Target, arsenate reductase: MAITIYHNNACSNSRGALALIREAGIEPEIIEYLTNPPTREQLVALIKAAGLTARGAMRDKGELYEQLNLADPSLSDDALIDAMMAHPALINRPFVVTEKGVRLCRPPETVKEIL

Starting binder, a nanobody of 126 residues: QVQLVESGGGSVQAGGSLRLSCAASGNTSSINTMGWFRQAPGKEREGVAALITSDGSTYYADSVKGRFTVSLDNAKNTVYLQMNSLKPEDTALYYCAASPFGRGFDLLLKELYIYWGQGTQVTVSA

This is the structural model for those sequences.
Amino acid sequence: MAITIYHNNACSNSRGALALIREAGIEPEIIEYLTNPPTREQLVALIKAAGLTARGAMRDKGELYEQLNLADPSLSDDALIDAMMAHPALINRPFVVTEKGVRLCRPPETVKEIL
Amino acid sequence: QVQLVESGGGSVQAGGSLRLSCAASGNTSSINTMGWFRQAPGKEREGVAALITSDGSTYYADSVKGRFTVSLDNAKNTVYLQMNSLKPEDTALYYCAASPFGRGFDLLLKELYIYWGQGTQVTVSA
């Protein structure tokens, strides 16, 4: 079973999802997305496959979110995706991909839906 | 934008062979994987085979391993599906698809594919 996690070890949800994958007896492919981000096309596909909007895939905390005024509801999906591509820290985490689908695992137990 | 055009479908008796072709055109720079999917009436579209364009690595559904072979002609920007020892259960509409994902992912997962052809019918009679 091929499992991939877009991981940030500083994030408790990301660590929790990774631990649950390992408890299931699977060693996932780990992508450190802060230094190895998805391509724009990959990001769009992940968001769609997870059943999210661009806004739902965005981390809405931190100084950069406020500085770029990303809470503005008039911003298009493309503008939000462009912001995430320019600043990978804006991508919420963890995205997990398995043979059963894609989820943004917040809370970590969400990963069990696709194990 | 990438356009995918399948050809080579048709009817054959069980035990026979067919070769499907998929010509890709447009801006293919974002594409890392070409895949073949199929959909029988009343069933969900399922992954059949995939090929990573950069290194030629191939992946197959268990139901077709040893019978189907996916290959790529880089010069023609064309991917093929050679289907041997065909069975009635292989009857389906076959789609070519393209994905920005590659090694490390389950490349038979249809949700990872962003470009799709219109499909070519394969019918295998007993």
């Amino acid at each position: 079973m091929a499992i991939t996690i877009y991981h940030n070890n500083a994030c408790s949800n990301s660590r929790g999802a990774l631990a649950l994958i390992r408890e299931a007896g699977i060693e996932p492919e780990i992508i450190e997305y802060l230094t190895n981000p998805p391509t724009r096309e990959q990001l769009v596909a992940l968001i769609k496959a997870a059943g999210l909007t661009a806004r739902g895939a965005m981390r809405d905390k931190g100084e950069l979110y406020e500085q770029l005024n990303l809470a503005d509801p008039s911003l298009s999906d493309d503008a939000l995706i462009d912001a995430m591509m320019a600043h990978p820290a804006l991508i919420n985490r963890p995205f997990v991909v398995t043979e059963k689908g894609v989820r943004l695992c917040r809370p970590p137990e969400t990963v069990k839906e696709i194990l | 934008q990438v356009q995918l055009v399948e050809s080579g479908g048709g009817s054959v008796q069980a035990g026979g062979s067919l070769r499907l072709s998929c010509a890709a055109s447009g801006n293919t720079s974002s594409i890392n994987t070409m895949g073949w999917f199929r959909q029988a009436p009343g069933k969900e579209r399922e992954g059949v085979a995939a090929l990573i364009t950069s290194d030629g690595s191939t992946y197959y559904a268990d139901s077709v391993k040893g019978r189907f072979t996916v290959s790529l002609d880089n010069a023609k920007n064309t991917v093929y599906l050679q289907m041997n020892s065909l069975k009635p259960e292989d009857t389906a509409l076959y789609y070519c698809a393209a994905s920005p994902f590659g090694r490390g992912f389950d490349l038979l997962l249809k949700e990872l594919y962003i470009y799709w052809g219109q499909g070519t019918q394969v019918t295998v009679s007993a």

Residues are numbered sequentially along each chain, without an antibody numbering scheme. All structures and outcomes here were computed, so every statement about binding is a prediction from a modelled interface and none is a measurement.

The site on the target spanned a helical face, bearing Glu41, Gln42, Ala45, Leu46 and Ala49, and a set of strand residues including Thr4, Tyr6, Glu29, Ile30, Ile31, Val97 and Gly101. Glu99 lay in an adjoining loop. The nanobody engaged this surface almost entirely through CDR3, where Pro100 and Phe101 faced the helix and the stretch from Gly104 to Asp106 faced the strands and loop. Leu109, Glu111, Leu112 and Ile114 added further contacts, as did Ser30 of CDR1. Each variant was made from the best design so far, called the reference, and compared with it. All mutations were in the binder.

The first variant, P100T+F105L, was predicted to destabilize the complex severely. In the reference, the binder's Pro100 lay against the target's Glu41 and Gln42, with a backbone hydrogen bond to the latter, while Phe105 rested among the target's Thr4, Tyr6, Ile31 and Val97. Threonine lifts the restraint that proline places on a loop, and leucine offers less surface than an aromatic ring. Either could have mattered, but the model found no reliable placement for the variant, and the two effects could not be separated.

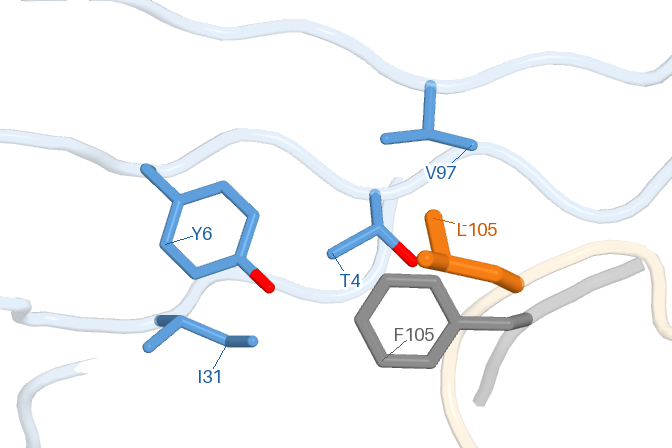
F105L, laid onto the reference pose, near the target's Thr4, Tyr6, Ile31 and Val97, with the old side chain in gray, the new one in orange and target residues in blue. Here and below, any dashes link polar atoms that lie close in one sampled model; some don't hold up in repeat predictions, and the text doesn't count them.

With F101M+L112M, predicted affinity fell sharply. The binder's Phe101 had covered Gln42, Ala45 and Leu46 on the target helix, and its Leu112 had touched the target's Val97. Methionine kept both positions nonpolar, yet the binding geometry became uncertain. Its flexible chain has neither the flat face of phenylalanine nor the branching of leucine, which suggested that at least one position needed a particular shape as well as hydrophobicity.

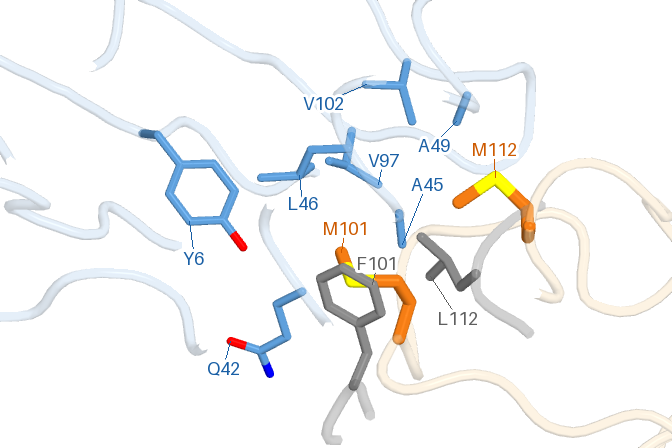
F101M+L112M, with target residues including Gln42, Ala45, Leu46 and Val97.

The variant F101L+L109V ranked far lower than the reference. Both mutations made a nonpolar side chain smaller, one facing the target helix and the other where the binder's Leu109 had met the target's Gly101. Because glycine has no side chain, a partner must reach its backbone, and valine may have been too short. No dependable complex emerged to show which loss counted more.

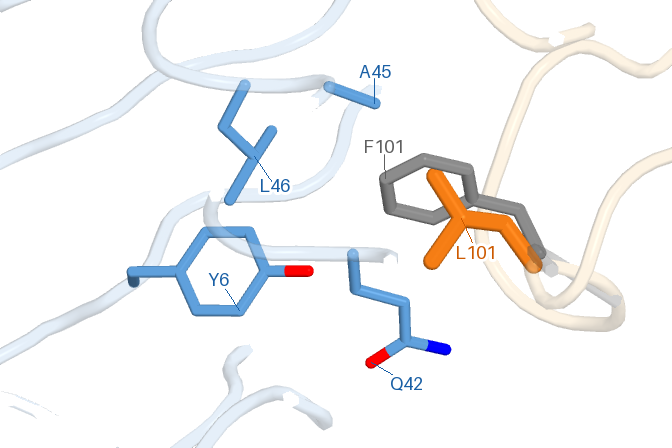
F101L, laid onto the reference pose, beside the target's Tyr6, Gln42, Ala45 and Leu46.

By the model, G104Y+L109T was much less likely to bind. The binder's Gly104 had formed a backbone hydrogen bond with the target's Thr4, and tyrosine introduced a bulky, rigid ring beside that bond. Threonine made the side chain facing the target's Gly101 shorter and more polar. The variant could not be placed with confidence, so neither change could be blamed individually.

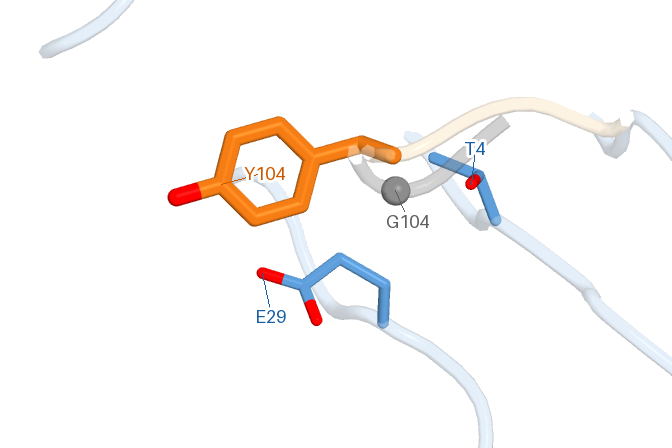
G104Y, laid onto the reference pose, near the target's Thr4 and Glu29.

The single mutation L112R was predicted to diminish binding greatly. It replaced the leucine that had lain against the target's Val97 with a long, charged side chain, and the model no longer settled on a pose. Valine cannot compensate a charge or replace the water stripped from it, so this small contact probably called for a compact nonpolar partner.

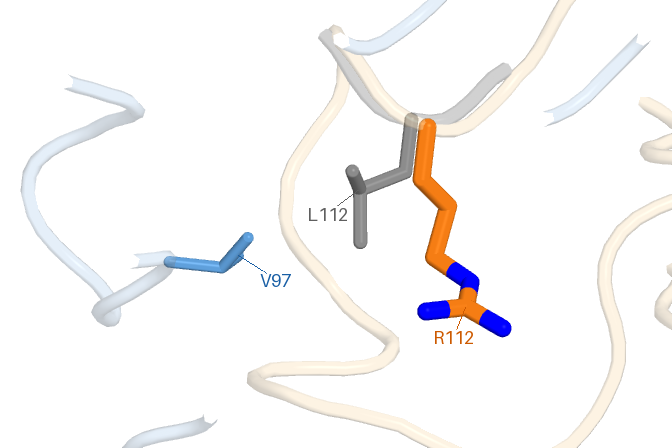
L112R, laid onto the reference pose, next to the target's Val97.

Predicted affinity also dropped steeply for P100A+F105S. Alanine removed the proline ring from beside the target's Glu41 and Gln42, and serine left only a small polar group where phenylalanine had bridged Thr4, Tyr6, Ile31 and Val97. No well-defined interface remained. The loss of buried surface was a plausible cause, though a looser CDR3 backbone could have contributed.

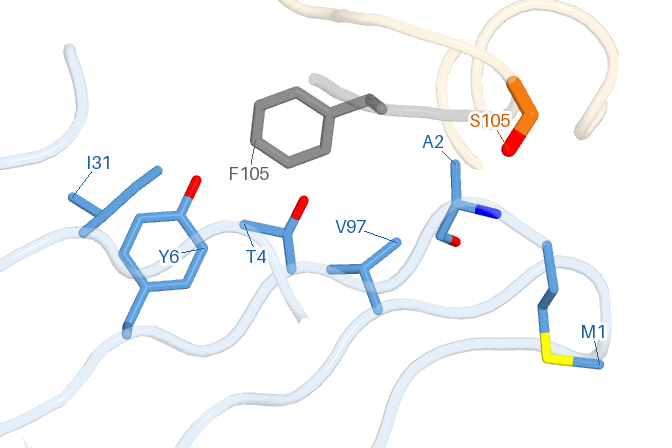
F105S, laid onto the reference pose, with target residues including Thr4, Tyr6, Ile31 and Val97.

The combination G104N+F105V was predicted to destabilize the complex strongly. These neighboring binder positions had together engaged the target's Thr4, one through its backbone and the other through its ring. Asparagine could in principle have kept a backbone hydrogen bond, but valine lacks the ring's reach across the strands. That reading remained tentative, since the model gave no trustworthy arrangement of the chains.

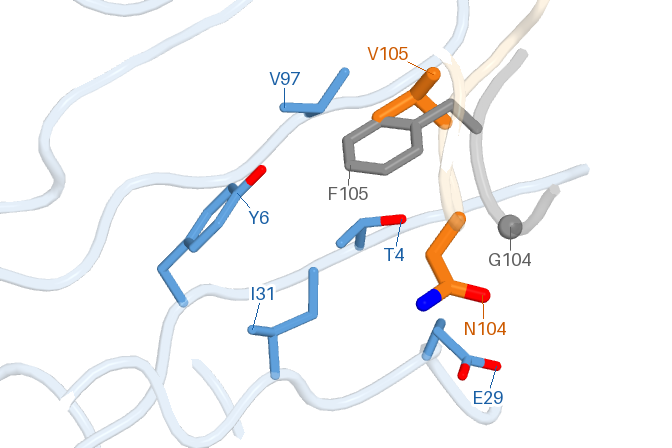
G104N+F105V, laid onto the reference pose, near the target's Thr4, Tyr6, Glu29, Ile31 and Val97.

F105S+I114V ranked lower than the reference. Besides removing the same aromatic ring, it trimmed a methyl group from the binder's Ile114, which had touched the target's Glu41. The pose was again unresolved. Every variant lacking Phe105 had fared poorly, which pointed to a role for the ring, although each had carried a second mutation.

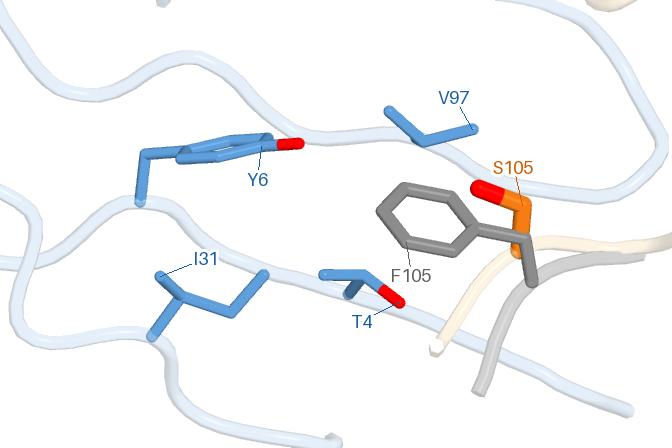
F105S, laid onto the reference pose, facing the target's Thr4, Tyr6, Ile31 and Val97.

For F101L+G104S, the model made binding far less likely. Leucine again replaced the ring over the target's Gln42, Ala45 and Leu46, while serine added a short polar side chain at the position bonded to the target's Thr4. No firm contacts could be assigned. F101L had now appeared in two unfavorable pairs, making it a suspect without clearing serine.

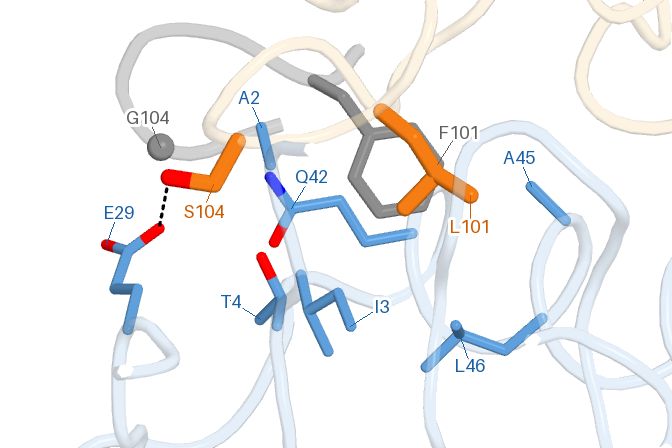
F101L+G104S, with target residues including Thr4, Glu29, Gln42, Ala45 and Leu46.

The pair F101I+G104R ranked far below the reference. Isoleucine branches close to the backbone and cannot present a broad, flat face to the target helix, while arginine put a long, positive side chain where glycine had had none. The model left the orientation of the nanobody in doubt, and this variant alone could not distinguish the two effects. The starting design was still the reference.

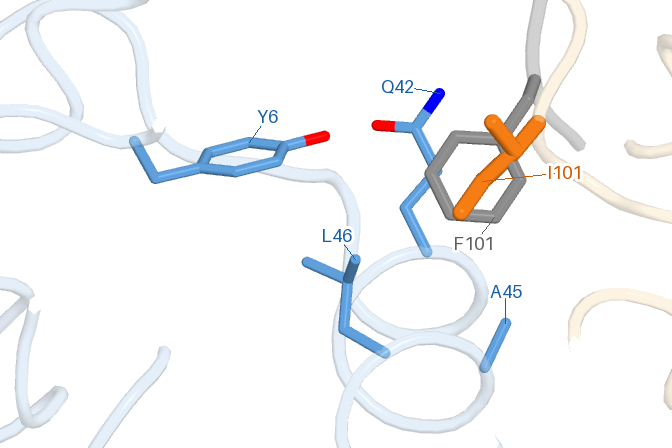
F101I beside the target's Tyr6, Gln42, Ala45 and Leu46.

On its own, G104R was predicted to boost binding. The binder's Arg104 kept the backbone hydrogen bond to the target's Thr4, lay along Glu29 and formed a salt bridge with it, and made a hydrogen bond to the backbone of Ile30. Arginine's length and charge apparently let it use an acidic partner that glycine had left untouched. The result showed that position 104 did not require glycine, and it implicated F101I in the preceding decline. This variant became the reference.

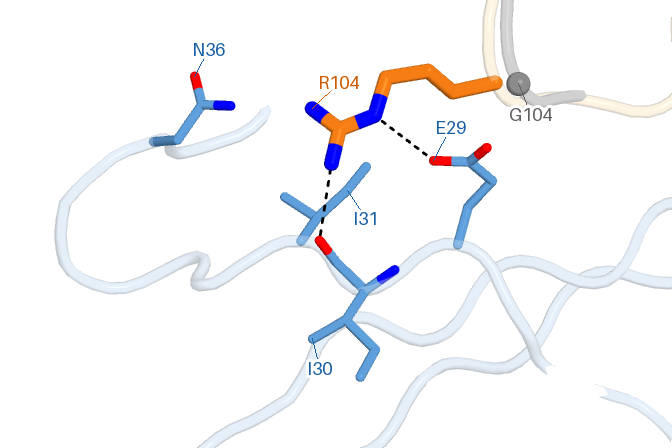
G104R near the target's Glu29, Ile30, Ile31 and Asn36.

Adding L107H lowered predicted affinity. Neither leucine nor histidine at this CDR3 position made a lasting contact with the target. Elsewhere, however, the binder's Arg104 lost its hydrogen bond to the target's Ile30, and its Phe105 no longer touched the target's Ile31. The mutation may have acted indirectly, by shifting the loop that carried those residues, and it was set aside.

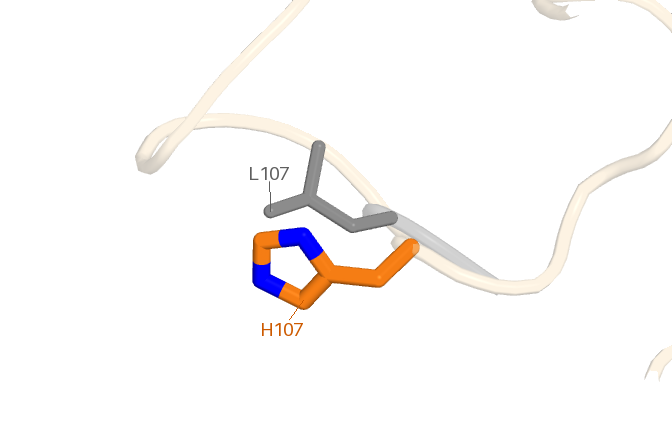
L107H, with no target residue close enough to be drawn.

T28I, in CDR1, also ranked lower than the reference. The binder's residue 28 had no persistent contact with the target as either threonine or isoleucine. The only difference at the interface was an added contact between the binder's Ile114 and the target's Ala45, so the contacts did not explain the decline. The reference was unchanged.

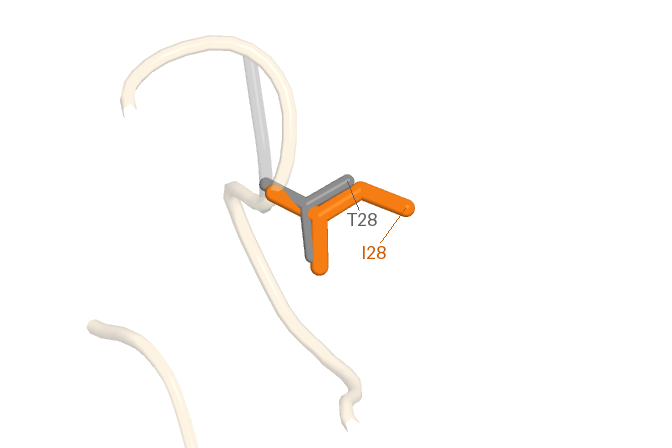
T28I, which has no target residue near enough to show.

The mutation E111G left the nanobody much less likely to bind, by the model. The binder's Glu111 had rested against Ala49 on the target helix, and with glycine there the complex had no reliable geometry. The change was large for so modest a contact. Glycine both deletes a side chain and frees the backbone, so a less ordered CDR3 may have been part of the cause.

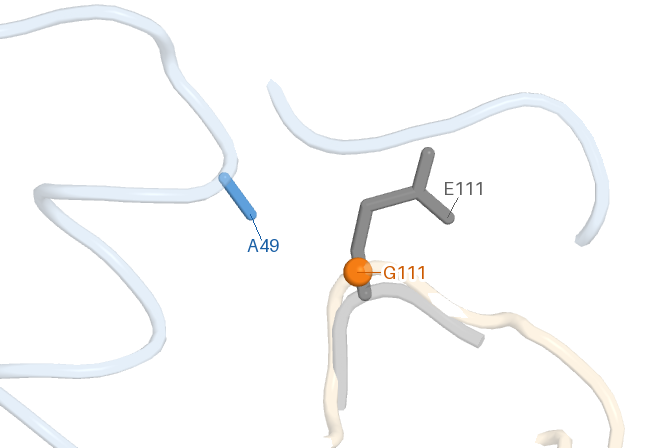
E111G beside the target's Ala49.

The variant D106A+L107H was predicted to stabilize the complex greatly. The binder's Asp106 had sat against the target's Glu99, bringing two negative charges close together. Alanine kept the contact without the charge, while His107 still made no sustained contact with the target. Across the site, the binder's Ser30 exchanged a simple contact with the target's Glu41 for a hydrogen bond, and its Tyr115 gained a hydrogen bond to the same glutamate.

Since L107H alone had been unfavorable, the comparison pointed to D106A, most plausibly through relief of charge repulsion. D106A was never tested without histidine, so whether His107 helped or hindered in this setting stayed unknown. Both mutations joined G104R in the new reference.

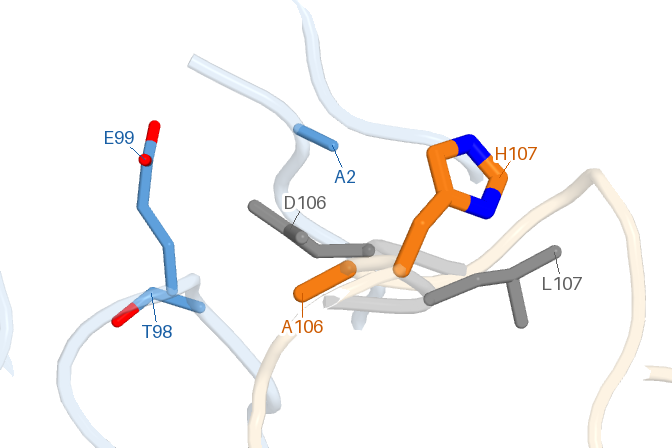
D106A+L107H, with the target's Ala2, Thr98 and Glu99.

When F101L was made in this reference, predicted affinity fell sharply. The contacts of the binder's Phe101 with the target's Gln42, Ala45 and Leu46 gave way to an uncertain pose, despite the earlier gains. This time no second mutation could share the blame. Together with the methionine and isoleucine variants, the result suggested that an aliphatic side chain could not replace the aromatic ring on this helical surface, and the mutation was not kept.

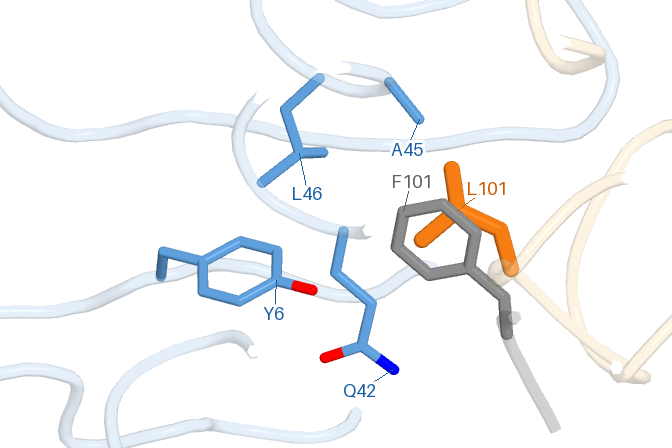
F101L near the target's Tyr6, Gln42, Ala45 and Leu46.

The best design overall was therefore G104R+D106A+L107H, which ranked far higher than the starting nanobody and had a confidently modelled interface.

Its sequence: QVQLVESGGGSVQAGGSLRLSCAASGNTSSINTMGWFRQAPGKEREGVAALITSDGSTYYADSVKGRFTVSLDNAKNTVYLQMNSLKPEDTALYYCAASPFGRRFAHLLKELYIYWGQGTQVTVSA

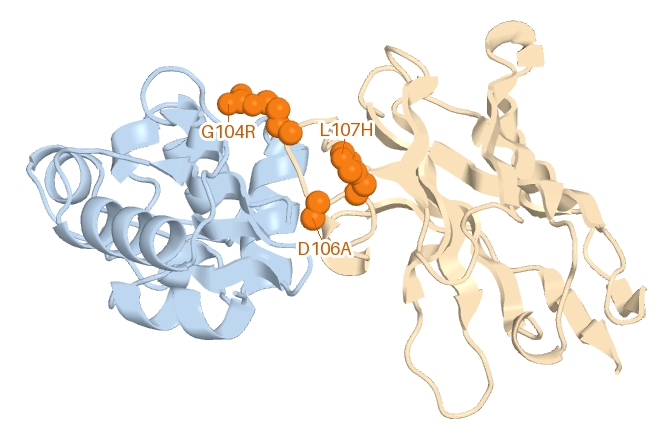
The whole final complex, with the target in pale blue, the binder in pale orange and the side chains that differ from the start as orange spheres.

Against this target, the predictions favored a CDR3 that laid nonpolar side chains across both helix and strands. The binder's Phe101, over the target's Gln42, Ala45 and Leu46, had the clearest case for an aromatic ring. Phe105, among the target's Thr4, Tyr6, Ile31 and Val97, also appeared worth keeping, although its evidence came only from paired mutations, as did that for Pro100 and Leu109. The model preferred leucine to arginine at 112, opposite the target's Val97, and glutamate to glycine at 111, opposite Ala49.

Around those contacts, the predictions favored matching the target's glutamates: arginine at binder position 104 to pair with Glu29 while keeping the backbone bond to Thr4, a small neutral residue at 106 beside Glu99, and hydroxyl groups at 30 and 115 for Glu41. They argued against shrinking the aromatic side chains, placing a charge against Val97 or an acid next to Glu99, and assuming that binder positions away from the target could be changed freely.